Designing a minibinder against phosphinothricin N-acetyltransferase

The target was phosphinothricin N-acetyltransferase, an enzyme that confers resistance to the herbicide phosphinothricin. All structures and outcomes here were predicted by computer, and none was tested experimentally.

Target sequence: MPEFTIRAAAAADVPAVTAIYGHHVLHGTGTFETLAPDEAEMLHRLQEVQSRGLPWLVAVRGQEIIGYAYANWFRAREAFRFTVEDSIYIAPNGLRQGVGGQLLDALIDSCTRSGMRQMLAVIGDSANAGSIGLHRARGFEELGRMSAVGWKFDRWLDVVFMQRALGAGAETSPI

Starting binder, 63 residues: MNIYEEYVERLRKKIEKASPERREILRKRMRKIIRRALDNYEDYYNPDLPKVREFIEFLKSAL

In silico complex, binder last:
Amino acid sequence: MPEFTIRAAAAADVPAVTAIYGHHVLHGTGTFETLAPDEAEMLHRLQEVQSRGLPWLVAVRGQEIIGYAYANWFRAREAFRFTVEDSIYIAPNGLRQGVGGQLLDALIDSCTRSGMRQMLAVIGDSANAGSIGLHRARGFEELGRMSAVGWKFDRWLDVVFMQRALGAGAETSPI
Amino acid sequence: MNIYEEYVERLRKKIEKASPERREILRKRMRKIIRRALDNYEDYYNPDLPKVREFIEFLKSAL
Repeated sequence: MPEFTIRAAAAADVPAVTAIYGHHVLHGTGTFETLAPDEAEMLHRLQEVQSRGLPWLVAVRGQEIIGYAYANWFRAREAFRFTVEDSIYIAPNGLRQGVGGQLLDALIDSCTRSGMRQMLAVIGDSANAGSIGLHRARGFEELGRMSAVGWKFDRWLDVVFMQRALGAGAETSPI
Repeated sequence: MNIYEEYVERLRKKIEKASPERREILRKRMRKIIRRALDNYEDYYNPDLPKVREFIEFLKSAL
């Protein structure tokens, strides 16, 4: 019964993705960036994720993008190539409608199909009960917290690390 | 390199060195991987992006 659908992001979605991210850069702690990227930079990021064979998805209500999510490499080191990090950003008018959960479910499914074995969430700040709860509900477990590692809005912010296995996880060789 | 490209390339090298009987087993496995990858691209990727199109074409060429 959701009044929104989830699909792959296209270049035409970049203005909306940029606006959603810019809102969170300027007004939220879910990203530690402090200068909102422009559309050219966000297009580059979208293309980079997809060029790595990883998904970038949007949630659409009518003609409006109300959230997006993507998976990317945790770190650009070869040994990490089966581990991804999710990023999820919901427009203010998309909150509390299950959009984040549906986006995360789709990311998990796509990354599992692509052969990824672990998914991490790097959540700012420790007061972000919504994101922590969302990930916990999708099988993530909290690994730990880095206290006071970010500075934004004239205060120190924590990072919470969470993780879940994808597919067979560590039970079989990924190659 | 994309993980699917790594899987396909690794299997191609094994196929080159395998006996005739094992070669067919490995080709069947490779086709299953390729079909799963193509389904993933159909469900979650935009083929209008040039790099995604390149990956789809690579996968189809390896069938």

The starting design met the target with three helices and a loop. In helix 1, Ile3 lay against the target's Arg81, Phe82 and Met116, while Tyr7 and Arg10 reached its C-terminal Ile175. Helix 2 set Asn40, Asp43 and Tyr44 along the target helix bearing Asp109, Ser110 and Arg113. The following loop and helix 3 covered the target from Gln50 to Pro55.

1. The first design changed Phe55 to Tyr in helix 3, where the ring had rested on the target's Ser51. This was predicted to diminish binding, and the binder could not be placed reliably. The added hydroxyl may have lacked room or a partner. The starting design remained the current lead.

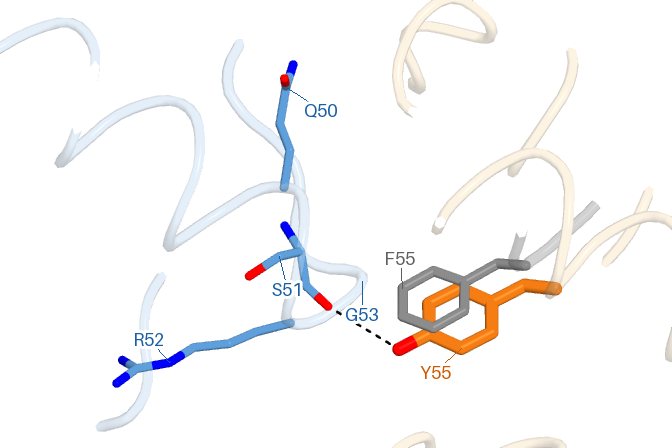
Phe55 to Tyr near the target's Ser51 and Arg52, with the old side chain gray, the new one orange and target residues blue. Each close-up shows one of several predicted models, with close polar atoms joined by dashes; a bond that most other predictions lack is treated as absent in the text.

2. Tyr4 to Glu replaced a helix 1 residue that touched the target's Ser114 and hydrogen-bonded to the backbone of Arg113 and Ser114. A boost in binding was predicted, making this the current lead. Glu4 kept the Ser114 contact without those bonds, and the binder's Ile3 reached the target's Gly115. A smaller, acidic side chain may have suited the neighborhood of Arg113, although no salt bridge appeared.

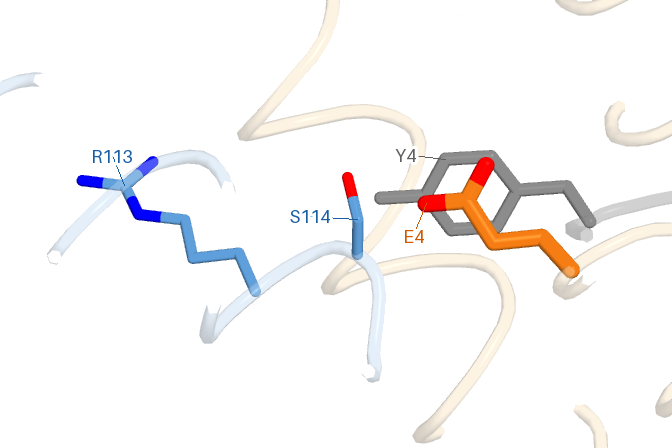
Tyr4 to Glu beside the target's Arg113 and Ser114.

3. Asn46 to Phe altered a loop residue that grazed the target's Ala8, Ala9, Ala10 and Gln50. Predicted binding diminished sharply, and the change was dropped. No dependable arrangement emerged, perhaps because a large nonpolar ring fitted poorly beside backbone groups and a glutamine.

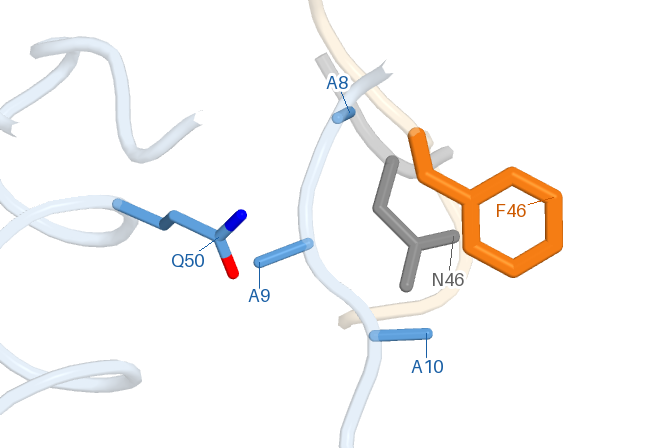
Asn46 to Phe, overlaid on the earlier pose, near the target's Ala8 to Ala10 and Gln50.

4. Tyr45, in the same loop, lay across the target's Gly53, Leu54 and Pro55 and hydrogen-bonded to the Gly53 backbone. Changing Tyr45 to Gln was predicted to diminish binding greatly, so the lead stood. The binder's position became uncertain, and the contacts did not reveal whether losing tyrosine or introducing glutamine was responsible.

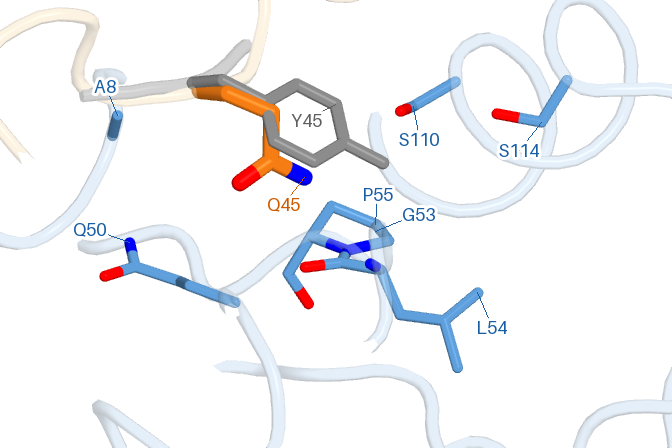
Tyr45 to Gln, overlaid on the earlier pose, near the target's Gly53, Leu54 and Pro55.

5. This design combined Asn2 to Gln with Ile3 to Thr. Asn2, just before helix 1, brushed the target's Arg52, while Ile3 nestled against Arg81, Phe82, Gly115 and Met116. The pair was predicted to diminish binding severely and was discarded, with no trustworthy complex. Threonine may have been too small and polar for that patch, but neither change was tried alone.

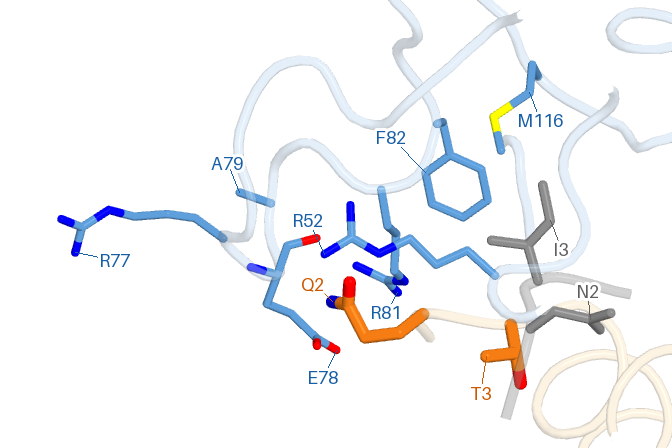
Asn2 to Gln and Ile3 to Thr, overlaid on the earlier pose, near the target's Arg52, Arg81, Phe82 and Met116.

6. Glu6 to Leu came with Phe55 to Leu. Glu6, in helix 1, formed a salt bridge with the target's Arg81 but sat near the like-charged Glu78; Phe55 covered Ser51, Arg52 and Gly53. Modelled binding diminished steeply, and neither change was kept. With no reliable placement, the effects of removing the charge and the ring could not be separated.

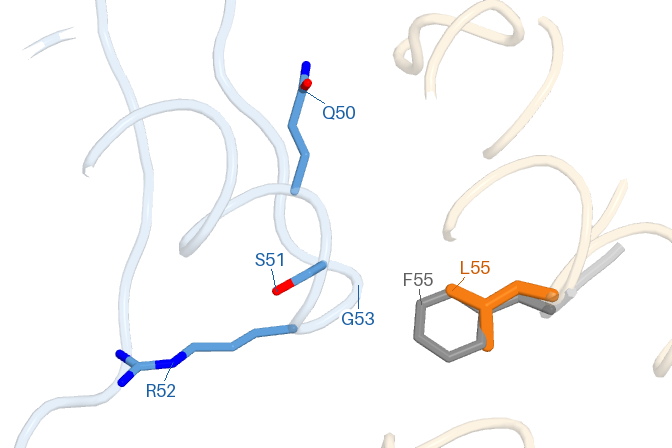
Phe55 to Leu beside the target's Gln50 to Gly53.

7. Asp43 to Asn neutralized a helix 2 residue that formed a salt bridge with the target's Arg113. The prediction was diminished binding, and Asp43 stayed. Asn43 hardly reached the arginine, which paired with the binder's Asp39 instead. That substitute apparently did not compensate for the original charge pair.

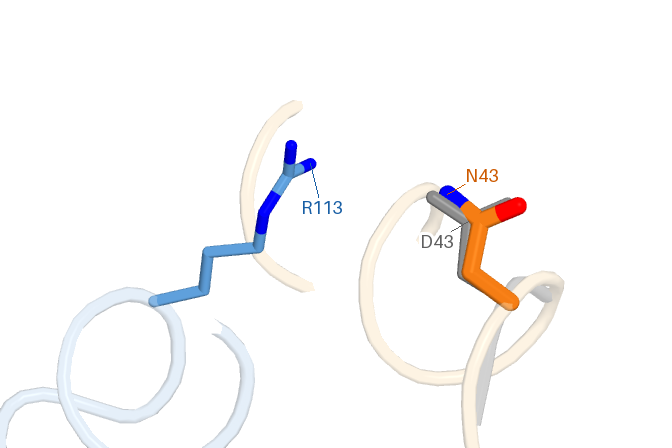
Asp43 to Asn opposite the target's Arg113.

8. Arg10 to Pro changed a helix 1 residue that leaned on the target's Ile175. Binding was predicted to diminish greatly, leaving the lead unchanged. The binder found no convincing position. Proline lacks the backbone NH that a helix needs, so distortion may have mattered as much as the lost contact.

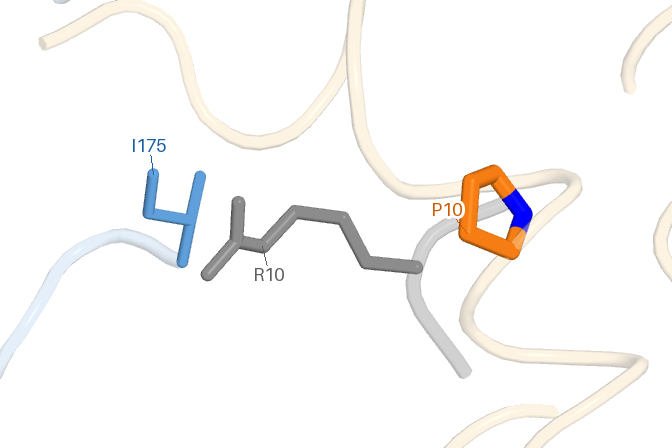
Arg10 to Pro, overlaid on the earlier pose, near the target's Ile175.

9. Glu6 to Tyr was paired with Leu49 to Asn. Glu6 still bridged to the target's Arg81 near Glu78, and the loop residue Leu49 touched Gln50. Together they were predicted to boost binding, and both entered the current lead. Tyr6 hydrogen-bonded to Arg81 and lay against it, Phe82 and Ile175, while Asn49 only skimmed Gln47, Gln50 and Ser51. The binder's Tyr7 gained contact with Phe82 and a bond to the Gly115 backbone, and Ile3 traded Gly115 for Ser114. Broader packing and relief of charge repulsion were plausible reasons, though neither change was isolated.

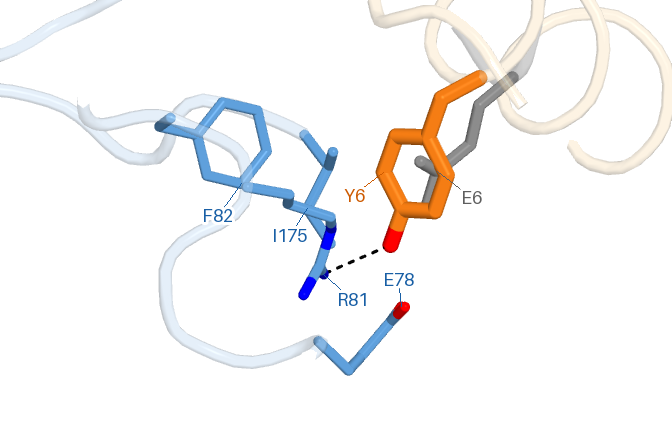
Glu6 to Tyr among the target's Glu78, Arg81, Phe82 and Ile175.

10. Tyr7 to Phe accompanied Asp43 to Asn. Tyr7 sat among the target's Phe82, Gly115, Pro174 and Ile175, bonded to the Gly115 backbone, and Asp43 paired with Arg113. Computed binding diminished substantially, and the design was set aside. Phe7 preserved the packing but lost the hydrogen bond, while Asn43 lost the salt bridge. Asn43 alone had cost less in an earlier lead, suggesting that the hydroxyl also contributed.

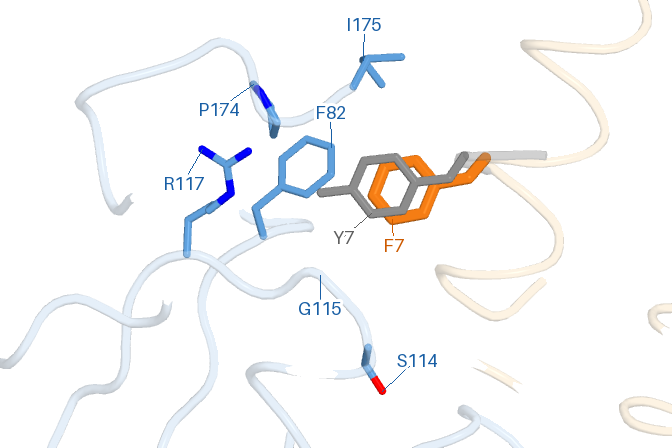
Tyr7 to Phe near the target's Phe82, Gly115, Pro174 and Ile175.

11. Asn40, in helix 2, fitted against the target's Ser110 and Arg113, hydrogen-bonding to Ser114 and to the side chain and backbone of Ser110. Asn40 to Met was predicted to diminish binding drastically and was not retained. The complex was poorly defined. A longer side chain without the amide probably suited this close, polar site badly.

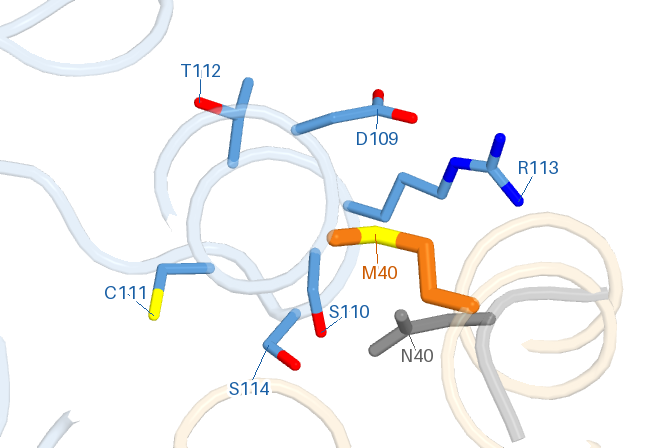
Asn40 to Met, overlaid on the earlier pose, near the target's Ser110, Arg113 and Ser114.

12. Tyr45 to Gly removed the loop side chain that covered the target's Gly53, Leu54 and Pro55, where Tyr45 also bonded to the Gly53 backbone. This was predicted to boost binding greatly and became the current lead. Gly45 merely grazed Ala8, but the binder's Tyr41 now met Gly53, and Asn46 settled against Gln50 with a hydrogen bond. Glycine may have allowed a loop shape, or freed space, that neither tyrosine nor glutamine could.

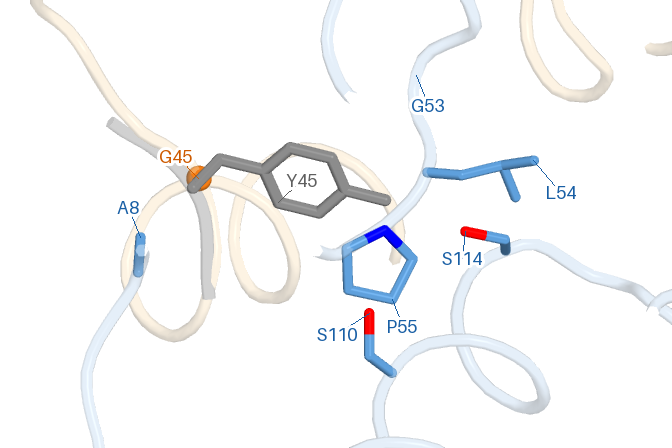
Tyr45 to Gly near the target's Ala8, Gly53, Leu54 and Pro55.

13. Glu4 to Tyr restored the original residue where glutamate now touched and hydrogen-bonded to the target's Ser114. Predicted binding diminished markedly, so Glu4 stayed. Tyr4 touched Ser114 without the bond. The binder's Asn2 and Ile3 gained contact with Arg52, and Asn46 with Ala10, but Ile3 lost Ser114, Tyr7 lost Pro174 and Asn40 lost its bond to Ser114. The bulky ring seemingly shifted helix 1.

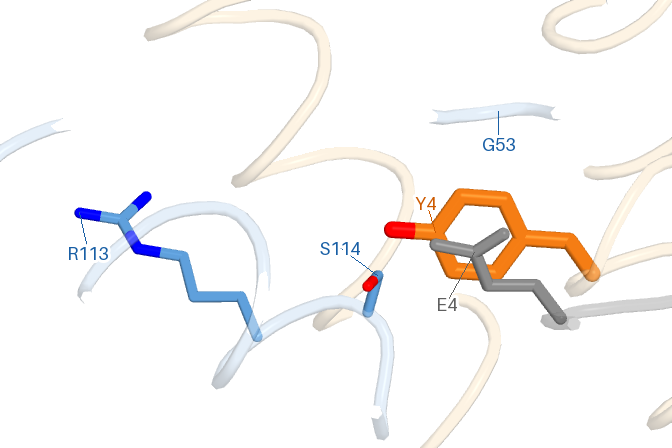
Glu4 to Tyr beside the target's Arg113 and Ser114.

14. Tyr7 to Glu replaced the ring lodged among the target's Phe82, Gly115, Pro174 and Ile175. The change was predicted to diminish binding and was left out. Glu7 only brushed Ile175, and the Gly115 bond disappeared. The binder's Ile3, Tyr6 and Phe55 also lost packing, though Asn49 gained a bond to Gln50. A charged side chain was probably a poor match for this largely nonpolar site.

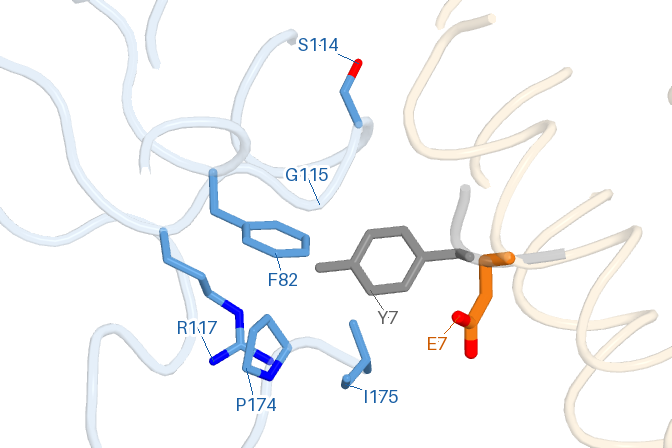
Tyr7 to Glu near the target's Phe82, Gly115, Pro174 and Ile175.

15. Asn40 to Leu exchanged the amide bonded to the target's Ser110 and Ser114 for a similarly sized hydrocarbon. The modelled effect was greatly diminished binding, and the lead held. No credible placement resulted, suggesting that approximate shape was insufficient without polar groups.

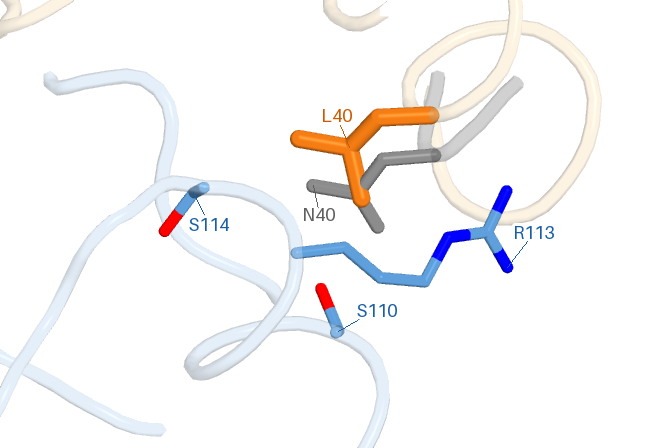
Asn40 to Leu, overlaid on the earlier pose, near the target's Ser110, Arg113 and Ser114.

16. Tyr6 to His altered the residue that lay against the target's Arg81 and Phe82 and hydrogen-bonded to Arg81. Binding was expected to diminish, so tyrosine was kept. His6 made only glancing contact with Arg81, probably because its shorter side chain could not span the patch.

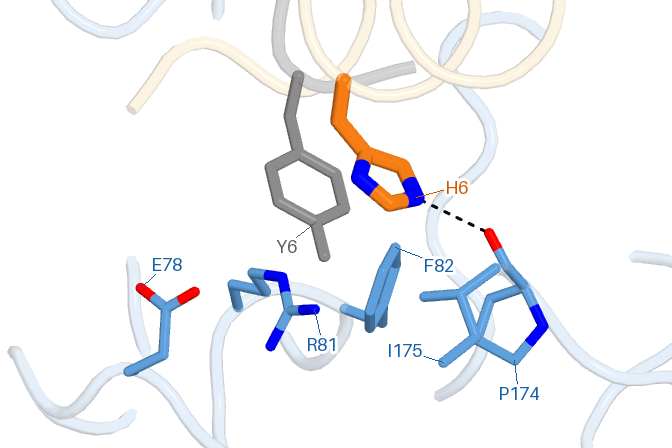
Tyr6 to His near the target's Glu78, Arg81 and Phe82.

17. Asn40 to His put a polar ring where the amide bonded to the target's Ser110 and Ser114. This was predicted to diminish binding heavily, and Asn40 remained. His40 kept the same bonds and packing, so the contacts did not explain the loss. The site may have required asparagine's particular size and geometry as well as its polarity.

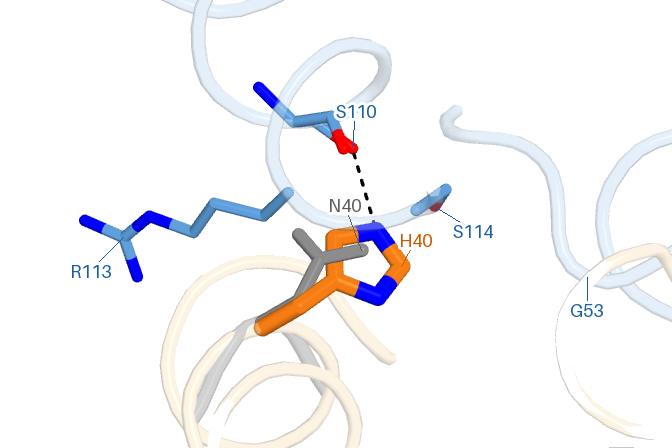
Asn40 to His beside the target's Ser110, Arg113 and Ser114.

18. Tyr44, in helix 2, rested on the target's Leu57, Ala106, Asp109 and Ser110 and hydrogen-bonded to Asp109. With Tyr44 to Met, predicted binding diminished greatly, and the change was rejected. The binder's position was unresolved. Methionine presumably could replace neither the broad ring nor its hydroxyl.

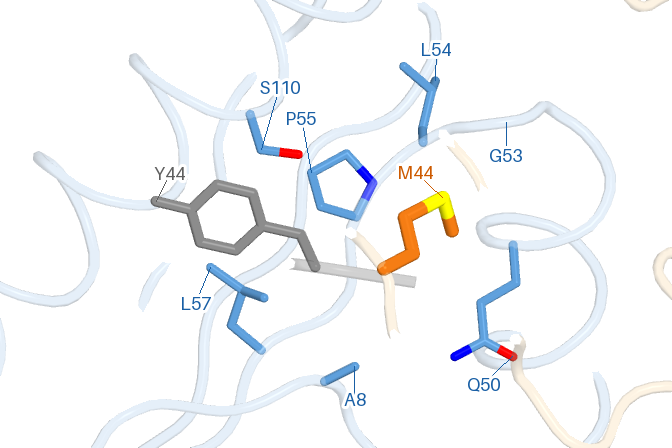
Tyr44 to Met, overlaid on the earlier pose, near the target's Leu57 and Ser110.

The best design overall was design 12, carrying Tyr4 to Glu, Glu6 to Tyr, Tyr45 to Gly and Leu49 to Asn. It was predicted to bind far better than the start, with a confidently modelled interface.

Final binder: MNIEEYYVERLRKKIEKASPERREILRKRMRKIIRRALDNYEDYGNPDNPKVREFIEFLKSAL

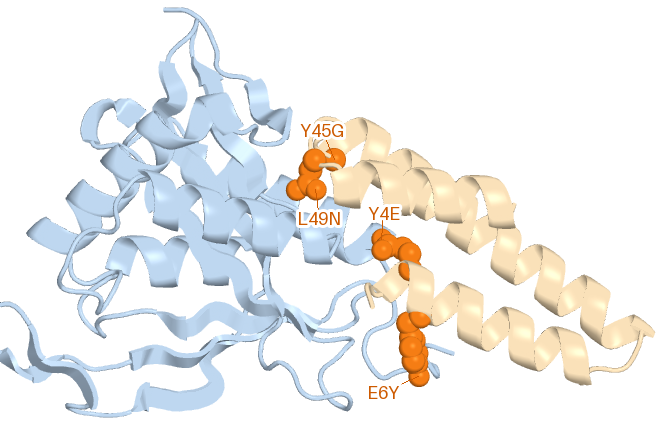
The final complex, with the target pale blue, the binder pale orange and side chains differing from the start as orange spheres.

Against the target helix from Ala106 to Ser114, the predictions favored a precise set of binder residues: asparagine at 40 for the serines, an acid at 43 for Arg113, tyrosine at 44 for Leu57 and Asp109, and glutamate over tyrosine at 4. Around the target's Arg81, Phe82 and C-terminus, they favored tyrosines at binder positions 6 and 7, combining packing with hydrogen bonding, and less certainly a hydrophobic residue at 3. Near the target's Gln50 to Gly53, they favored glycine at binder position 45, a small polar residue at 46 and phenylalanine at 55. The value of Asn49 was never isolated.

The predictions argued against proline within helix 1, methionine, leucine or histidine at 40, glutamine at 45, and bulky rings at 4 or 46. They also showed that a side chain with extensive contacts could be worth removing, since the largest predicted gain came when Tyr45 gave way and its neighbors met the target instead.